# A nanobody against the helices of a DUF86 protein

A glutamate projects from a helix of a DUF86 domain-containing protein from Bacteroidales, and all three binding loops of the starting nanobody converged on it. An aspartate sat beside it, with largely nonpolar helical surface nearby. Every structure and binding effect described here was computed, and none was measured.

Target sequence: MREKVRDKGRLEHILEQLQNVESFLSGKTLADLQADKILQYAVIKSIEIIGEAAYMLSNEFRTQHSEVEWDGIIRMRHVLVHGYYQISVPLVWSIIEEDLPSFKEQIVKLLEITNTSRQTF

Starting nanobody: EVQLVESGGGLVQPGGSLTLSCAASGFTSSIGTMAWYRQAPGKKRELVAGILRSGDTYYMDSVKGRFTISRDNAKNSVYLQMNSLRAEDTAVYYCAAKSSGGILGFDYWGQGTLVTVSS

Here is the predicted structure of the unmutated complex.
């Protein structure tokens, strides 16, 4: 019971950060991201928070929902940042454009499942 | 089975041109970002150019204006047009692809094709 409530909260944090990335990048292009170090840092921070929240999900939850690439989500900062401040901006952009939309859909589905389980009589 | 097969490498003089091709097979859905990497002897493998599913492109600084990446999504192929080749472009060139939902970077790699730029 407590583990399912905590997992729901982690999923909600993930969704919030995905929405923040969308907001930060609204109307932006790859060239805009390449030119703006503050924007780069904000996006990377949101990605770190997503990874931390995914890491804090219970092992049971992640095992039950193995259709999500949890290890990739948890570790994506390591792929995007080489060294202590060298950001791979094109790879950040490719993940945002190609991978995060489907991941967001997965999170929404998981929140629906978690809410349904809690709403049983 | 997913496979990436490169072709088009060879020996060329400085200032010359080559076109590299990479054909992808065995994917069940659309391929994400495709890219070319290269590795010179004794060097780390480095990203040369990439192209997103959308068609957006990016290049390492030393090849901008000389190299052009393109893709043909109907053929699941990516190309690298290399112009104004220099000795420092000598390397094994690898094709790489991201799978749909693969956040760990490039999941699939070709065996490589050698490009030698020498007079």
């Amino acid at each position: 019971m407590r583990e399912k409530v905590r997992d729901k909260g982690r999923l909600e944090h993930i969704l919030e950060q995905l929405q923040n990335v969308e907001s930060f990048l609204s109307g932006k292009t790859l060239a805009d991201l390449q030119a703006d170090k503050i924007l780069q840092y904000a996006v990377i921070k949101s990605i770190e928070i997503i990874g931390e929240a995914a890491y804090m999900l219970s092992n049971e939850f992640r095992t039950q929902h193995s259709e999500v690439e949890w290890d990739g989500i948890i570790r994506m900062r390591h792929v995007l940042v080489h060294g202590y401040y060298q950001i791979s901006v094109p790879l950040v952009w490719s993940i945002i454009e190609e991978d995060l939309p489907s991941f967001k859909e997965q999170i929404v589905k998981l929140l629906e499942i978690t809410n349904t389980s809690r709403q049983t009589f | 089975e997913v496979q990436l097969v490169e072709s088009g490498g060879g020996l060329v003089q400085p200032g010359g041109s080559l076109t590299l091709s990479c054909a992808a097979s065995g994917f069940t859905s659309s391929i994400g970002t495709m890219a070319w990497y290269r590795q010179a002897p004794g060097k780390k493998r480095e990203l040369v150019a990439g192209i997103l599913r959308s068609g957006d492109t990016y290049y390492m600084d030393s090849v901008k204006g000389r190299f052009t990446i393109s893709r043909d999504n109907a053929k699941n192929s990516v190309y690298l047009q290399m112009n104004s080749l220099r000795a420092e472009d000598t390397a094994v060139y690898y094709c790489a692809a991201k799978s749909s939902g693969g956040i760990l970077g490039f999941d699939y790699w070709g065996q490589g094709t050698l490009v030698t730029v020498s007079s």

Numbering runs sequentially along each chain and follows no antibody scheme. The glutamate, target Glu98, formed hydrogen bonds with the binder's Thr33 in CDR1 and Arg53 in CDR2. In CDR3, binder Lys98 made salt bridges to target Glu98 and Asp99, while binder Ile103 lay across a neighbouring hydrophobic patch. Each variant below was made by substituting residues in the running best nanobody.

## CDR3 and the acidic pair

With phenylalanine in place of Tyr58 and methionine in place of Ile103, predicted affinity increased. In CDR2, Phe58 kept tyrosine's contact with target Pro90 and added Leu91, nonpolar partners suited to a ring without a hydroxyl. The flexible Met103 retained target Gly72, Ile73 and Asp99, traded Met76 and Ile95 for Glu69 and the target's own Phe103, and gained a backbone hydrogen bond to Asp99. Either substitution could have been responsible, and both were carried forward.

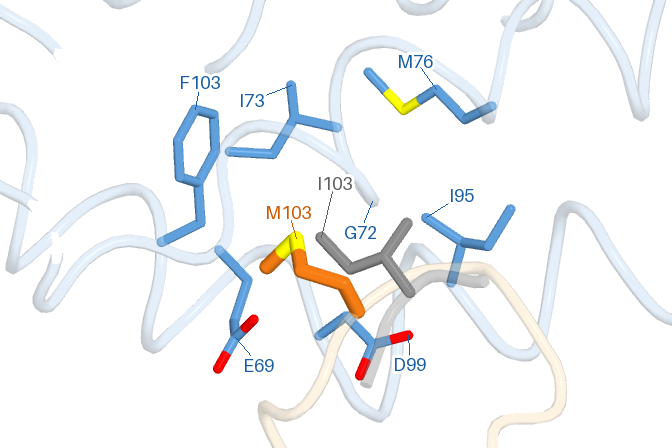
Methionine (orange) in place of Ile103 (gray), with target residues in blue, including Glu69, Ile73, Asp99 and Phe103. Dashes in these pictures mark polar contacts in a single prediction; some don't hold up in repeat predictions, and the text doesn't count them.

A variant with tyrosine in place of Lys98 and glutamine in place of Met103 ranked far lower. It could not be placed reliably on the target. The substitutions removed the positive charge that had paired with target Glu98 and Asp99 and put a polar amide where methionine had met target Ile73, so both plausibly hurt.

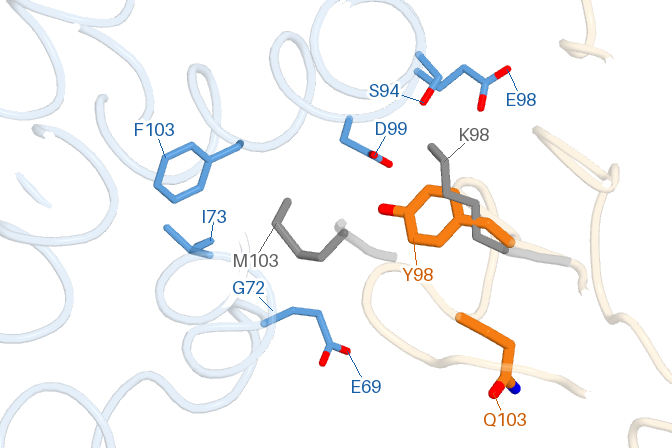
Tyrosine in place of Lys98 and glutamine in place of Met103, overlaid on the earlier pose near target Ile73, Glu98 and Asp99.

Leucine in place of Thr33, together with isoleucine in place of Met103, reduced predicted binding. Leu33 touched target Ser94 and kept the backbone hydrogen bond to Glu98, but had no hydroxyl for the side-chain bond. Binder Lys98 also lost its salt bridge to that glutamate, although binder Leu52 moved against it. Ile103 regained target Met76 while giving up Glu69, Asp99 and Phe103. A looser hold on the acidic pair may explain the decline.

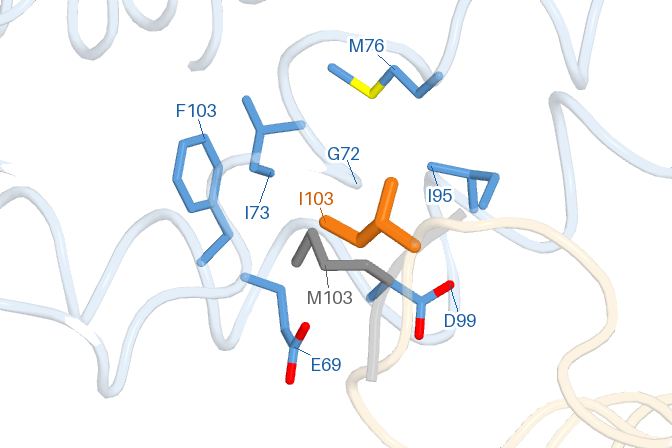
Isoleucine in place of Met103, beside target Gly72, Ile73, Met76 and Asp99.

Putting methionine in place of Tyr59 and lysine in place of Phe106 made the design rank far worse, and no dependable binding arrangement emerged. Tyr59 in CDR2 had only grazed target Ile87, whereas Phe106 in CDR3 had rested on target Leu91. A charged amine is a poor partner for leucine, which makes Lys106 the likelier cause, though it was not tried alone.

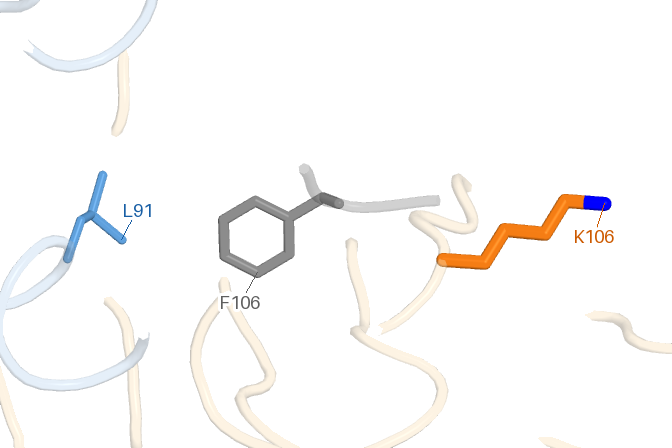
Lysine in place of Phe106, overlaid on the earlier pose beside target Leu91.

## CDR3 along the target's Ile73 helix

Predicted affinity decreased with isoleucine in place of Gly102 and alanine in place of Leu104. Where glycine had made little contact, Ile102 reached target Ile73, Asp99 and Phe103 and formed a backbone hydrogen bond to Glu69. However, binder Met103 lost target Ile73, and the short Ala104 gave up target Gly72, Ile73 and Ile95, touching Met76 and Val79. The new contacts seem to have come at the expense of existing ones.

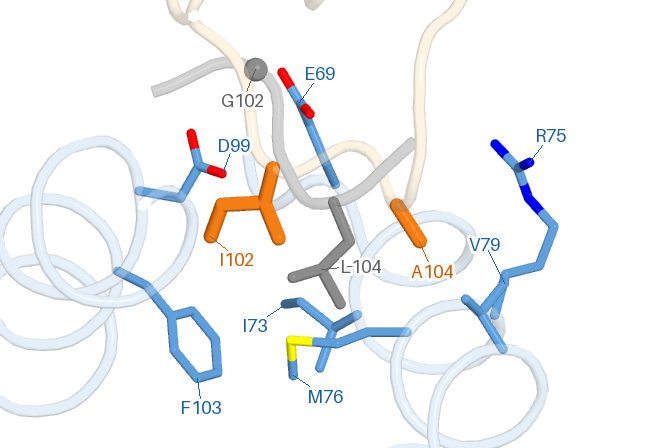
Isoleucine in place of Gly102 and alanine in place of Leu104, with target Glu69, Ile73, Met76 and Val79.

The variant carrying tyrosine in place of Gly105 and proline in place of Phe106 ranked lower. Gly105 had made no lasting contact, and tyrosine merely brushed target Arg75. Proline lost the contact with target Leu91, and binder Leu104 left target Gly72. New contacts from binder Thr33 and Leu52 apparently could not offset the missing ring or a stiffer loop.

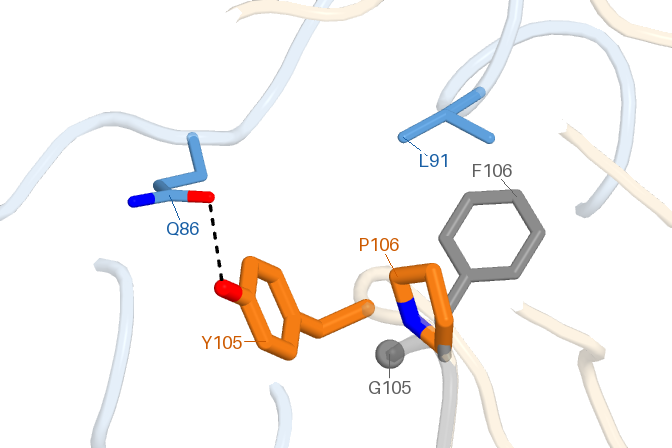
Tyrosine in place of Gly105 and proline in place of Phe106, near target Gln86 and Leu91, with the earlier binder overlaid on the new pose.

With methionine in place of Tyr59 and isoleucine in place of Met103, predicted binding was reduced. Position 59 lost its faint touch on target Ile87. Ile103 picked up target Met76 but lost Glu69, Phe103 and the backbone hydrogen bond to Asp99. This second decline with isoleucine suggested that methionine suited the patch better, although another substitution accompanied it each time.

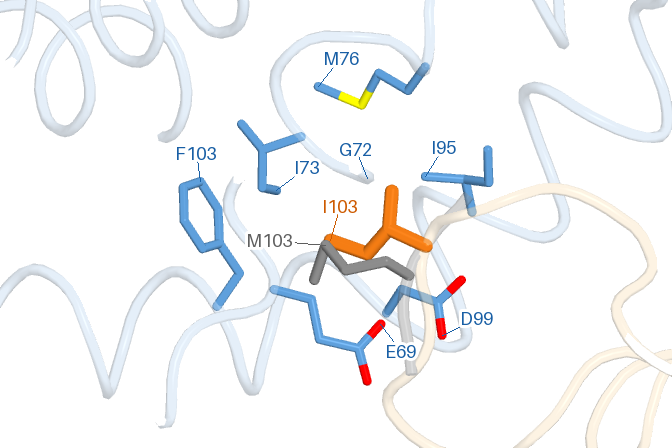
Isoleucine in place of Met103, among target Glu69, Ile73, Met76, Asp99 and Phe103.

Valine in place of Met103 and serine in place of Leu104 left predicted binding essentially unchanged. Val103 covered target Gly72, Ile73 and Met76 without bonding to Asp99, and the small, polar Ser104 gave up most of leucine's packing. Meanwhile, binder Thr33 gained a hydrogen bond to target Ser94, and binder Leu52 met target Glu97 and Glu98, which may have compensated. The running best kept Met103 and Leu104.

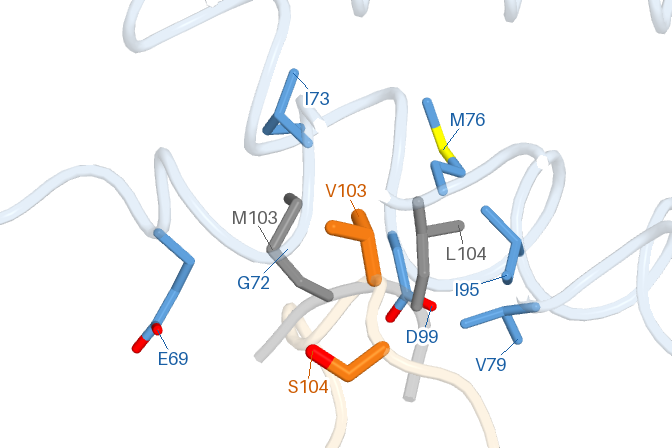
Valine in place of Met103 and serine in place of Leu104, facing target Gly72, Ile73, Met76 and Val79.

## Where the three loops meet the site

A variant with arginine in place of Gly32 and leucine in place of Phe58 ranked far worse. Gly32 in CDR1 had sat at the edge of target Glu98, where a positive charge might seem welcome, but the modelled complex was too uncertain to show any pairing. Arginine may have crowded the loop, or leucine may have failed to replace the ring against target Pro90 and Leu91.

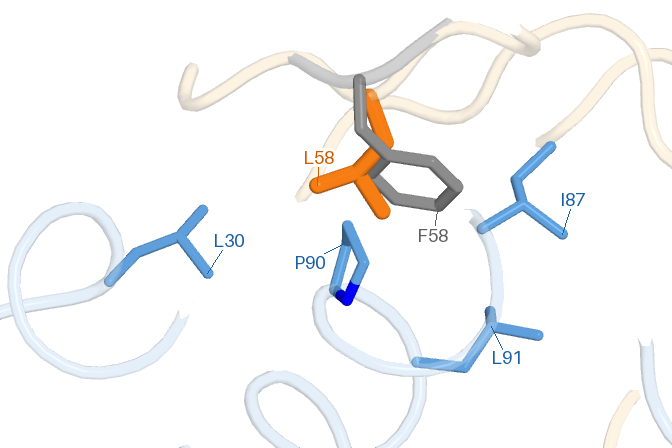
Leucine in place of Phe58, overlaid on the earlier pose near target Leu30, Ile87, Pro90 and Leu91.

Phenylalanine in place of Ser29 and tyrosine in place of Gly102 improved predicted binding. Unlike glycine, Tyr102 spread over target Glu69, Gly72, Ile73, Met76 and Asp99, with a backbone hydrogen bond to Asp99. The nanobody shifted, bringing its Leu52 against target Glu97 and Glu98 and its Phe58 against target Leu30. In exchange, binder Lys98 lost its bridge to Glu98, and binder Met103 and Leu104 shed some packing. Position 29 in CDR1 stayed clear of the target, so tyrosine is the more plausible contributor, but both substitutions entered the running best.

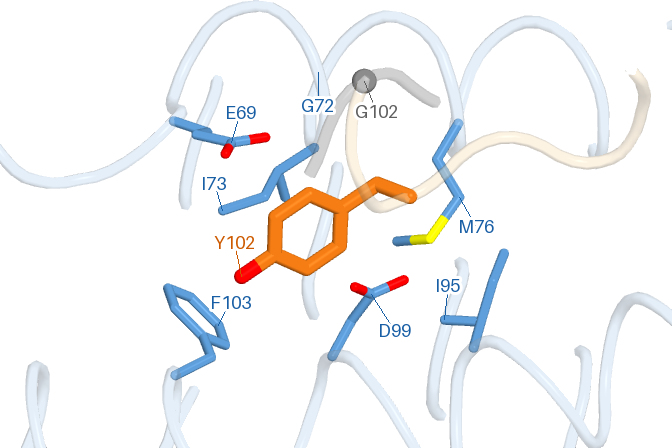
Tyrosine in place of Gly102, near target Glu69, Ile73, Met76 and Asp99, with the earlier binder overlaid on the new pose.

With isoleucine in place of Phe58 and histidine in place of Phe106, predicted affinity decreased sharply, and the nanobody's position became uncertain. Phe58 had lain against target Leu30 and Pro90, and Phe106 against target Leu91. Branched isoleucine and the more polar histidine may match those surfaces less well than flat, nonpolar rings.

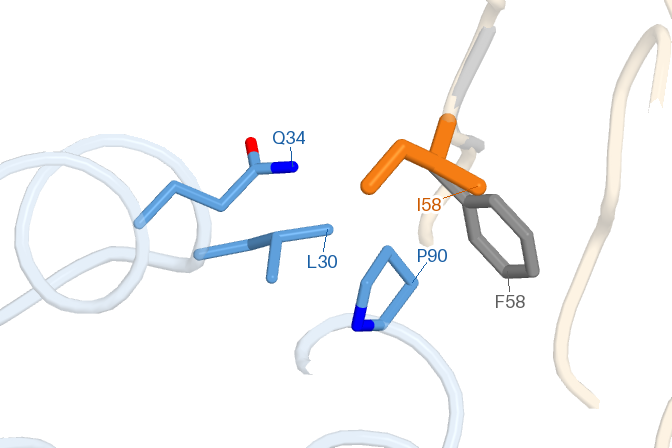
Isoleucine in place of Phe58, overlaid on the earlier pose beside target Leu30, Gln34 and Pro90.

Glycine in place of Lys98, paired with phenylalanine in place of Tyr102, ranked far lower. Phe102 kept most of tyrosine's contacts, exchanging target Glu69 for Leu100 and Phe103. Gly98, however, lost lysine's hydrogen bond to target Ser94, and binder Thr33 lost its hydrogen bonds to target Glu98. The damage appears to have centred on the polar network, which lysine may help to organize.

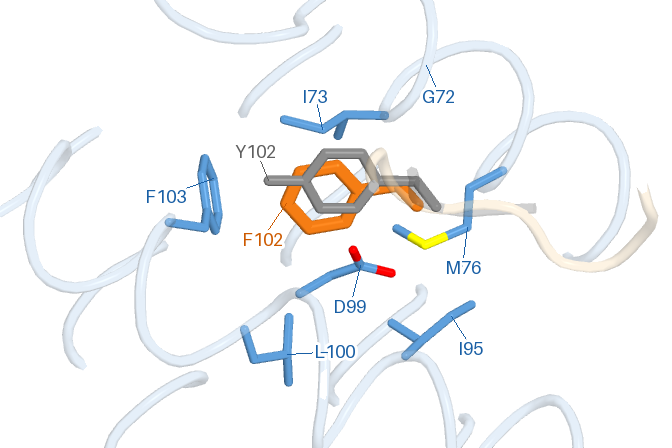
Phenylalanine in place of Tyr102, with target Ile73, Met76, Asp99, Leu100 and Phe103.

Predicted binding was reduced by aspartate in place of Ser100 and tyrosine in place of Gly101, both in CDR3. Serine had only skimmed target Glu69. Aspartate formed a salt bridge with target Arg75, but also brought its negative charge close to that glutamate. Tyr101 leaned on target Asp99 and lost glycine's backbone hydrogen bond to Glu69. Repulsion and the missing bond may have outweighed the new bridge.

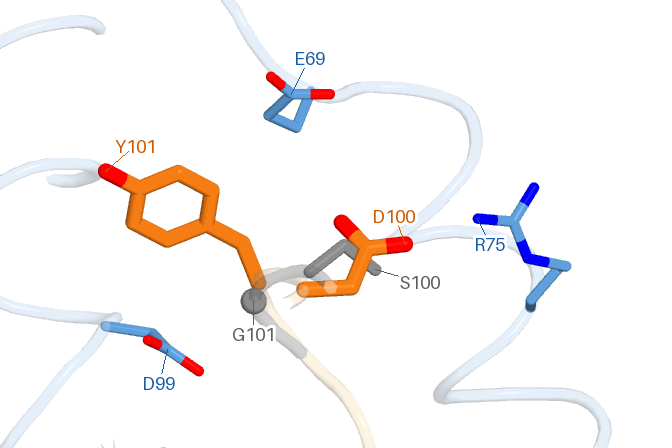
Aspartate in place of Ser100 and tyrosine in place of Gly101, near target Glu69, Arg75 and Asp99.

The variant with glutamate in place of Gly32 and asparagine in place of Gly105 ranked far worse and yielded no trustworthy complex. The glycines had made only glancing contact, with target Glu98 and Leu91 respectively. An acid beside Glu98 could be repelled, but the arginine variant had also fared badly, so limited room or backbone shape at position 32 would better fit both results.

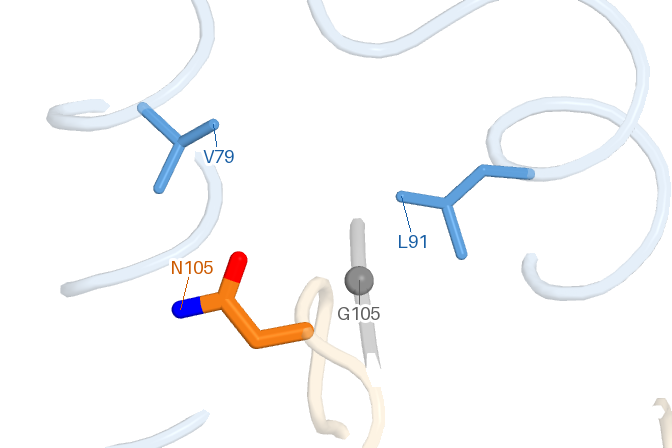
Asparagine in place of Gly105, with target Val79 and Leu91.

## CDR2, CDR3 and the flanks of the site

With phenylalanine in place of Leu52 and alanine in place of Ser100, the design ranked higher. Leu52 had touched target Ser94, Glu97 and Glu98. In a shifted pose, Phe52 met target Leu30, Pro90, Trp93 and Ser94, a more hydrophobic setting that plausibly suited it. Ala100 only brushed target Asp99.

Elsewhere, binder Lys98 recovered its bridge to target Glu98, and binder Thr33 and Gly101 gained hydrogen bonds to target Ser94 and Asp99 respectively. Binder Phe58 released target Leu30, and binder Tyr102 released target Glu69 and Gly72. The effects of the two substitutions could not be separated, and both were carried forward.

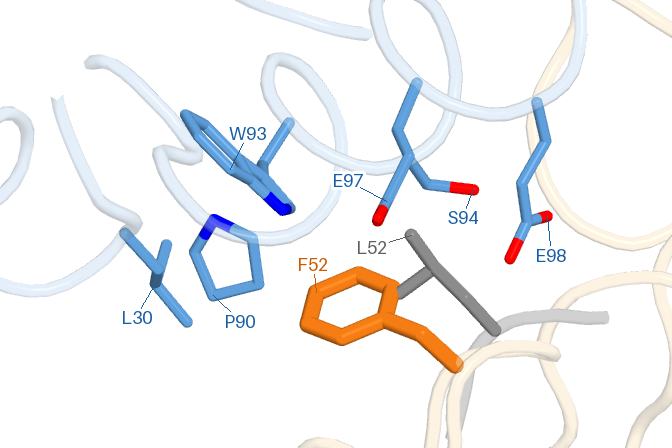
Phenylalanine in place of Leu52, with target Leu30, Pro90, Trp93, Ser94, Glu97 and Glu98.

Tyrosine in place of Gly101 and glutamate in place of Met103 greatly reduced predicted binding. Tyr101 lost the backbone hydrogen bond to target Asp99. Glu103 paired with target Arg75 but abandoned methionine's contacts with Gly72, Ile73, Met76 and Asp99. As the nanobody moved, its Tyr102 gained packing, while its Thr33 lost the bond to target Ser94 and its Lys98 the bridge to target Glu98. Once again, a bridge to Arg75 seemed a poor exchange.

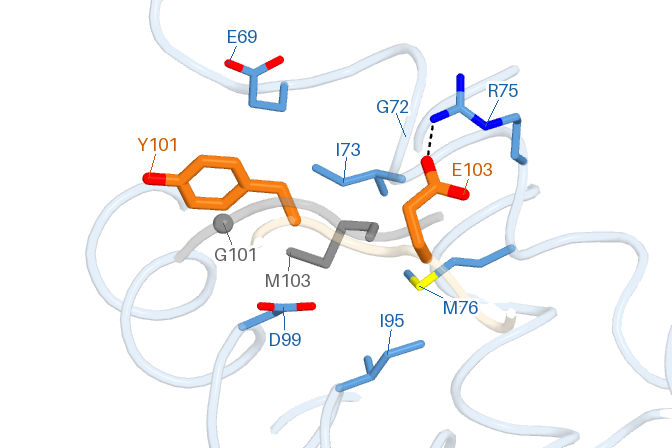
Tyrosine in place of Gly101 and glutamate in place of Met103, near target Ile73, Arg75, Met76 and Asp99.

Predicted affinity decreased steeply with glutamate in place of Ser54 and leucine in place of Phe106. Ser54 in CDR2 had made no consistent contact, but glutamate placed a like charge near target Glu98. The smaller Leu106 no longer held target Leu91, and binder Met103 swapped target Gly72 for Phe103. Both repulsion and lost packing probably contributed.

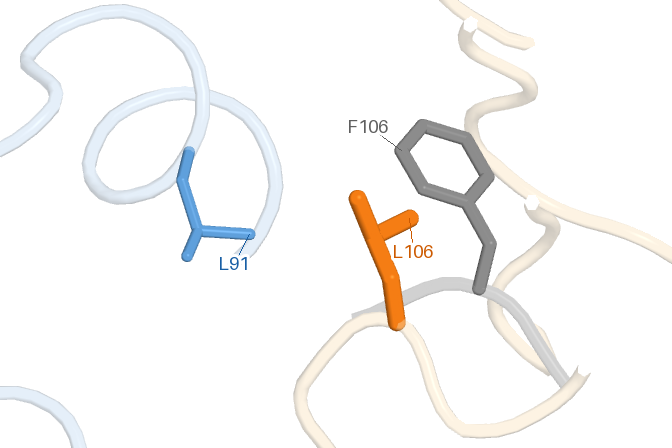
Leucine in place of Phe106, beside target Leu91.

A variant with leucine in place of Phe58 and methionine in place of Gly105 ranked far lower. Phe58 had rested on target Pro90, and Gly105 had just reached target Val79. With no reliable placement of the variant, its contacts could not explain the result, though every earlier variant that removed this ring or this glycine had also declined.

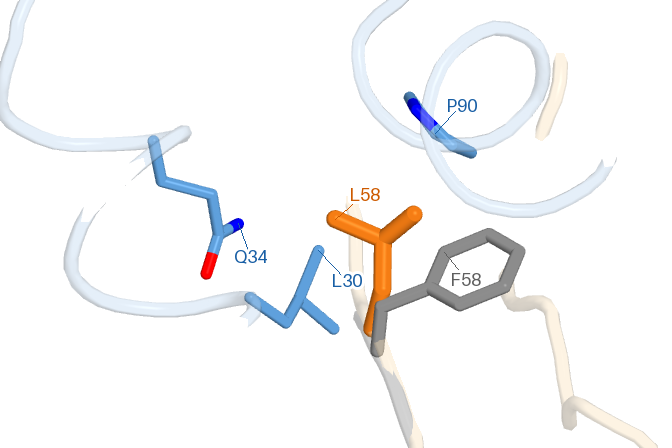
Leucine in place of Phe58, with target Leu30, Gln34 and Pro90.

## The whole interface

The best design overall was the variant that introduced Phe52 and Ala100, having inherited Phe29, Phe58, Tyr102 and Met103. It ranked far better than the starting nanobody, and its interface was predicted with moderate confidence.

Final nanobody: EVQLVESGGGLVQPGGSLTLSCAASGFTFSIGTMAWYRQAPGKKRELVAGIFRSGDTFYMDSVKGRFTISRDNAKNSVYLQMNSLRAEDTAVYYCAAKSAGYMLGFDYWGQGTLVTVSS

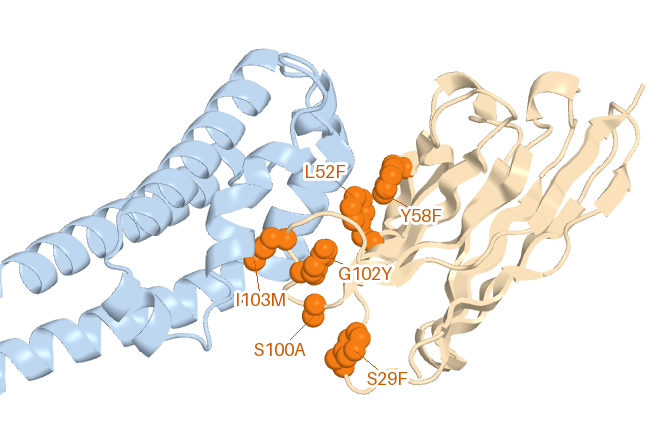
The final complex, with the target in pale blue, the binder in pale orange and side chains that differ from the start as orange spheres.

The predictions favor a polar centre flanked by hydrophobic contacts. At the centre, target Ser94, Glu98 and Asp99 are best served by a hydroxyl at binder position 33, lysine at 98, and backbone hydrogen bonds involving binder Arg53 and Gly101. On one flank, they favor phenylalanines at binder positions 52, 58 and 106, against target Leu30, Pro90, Leu91 and Trp93. On the other, binder Met103 and Leu104 cover the helix around target Gly72 and Met76, although valine and serine together were tolerated. Tyrosine at binder position 102 accompanied a gain, but its contacts varied with the pose.

The predictions disfavor acids near target Glu69 or Glu98, trading established contacts for a salt bridge to target Arg75, and removing the binder's Lys98, Phe58 or Phe106. Because substitutions always came in pairs, these preferences are inferences, firmest where the pattern repeated, as it did for keeping those two rings and leaving binder positions 32, 101 and 105 as glycine.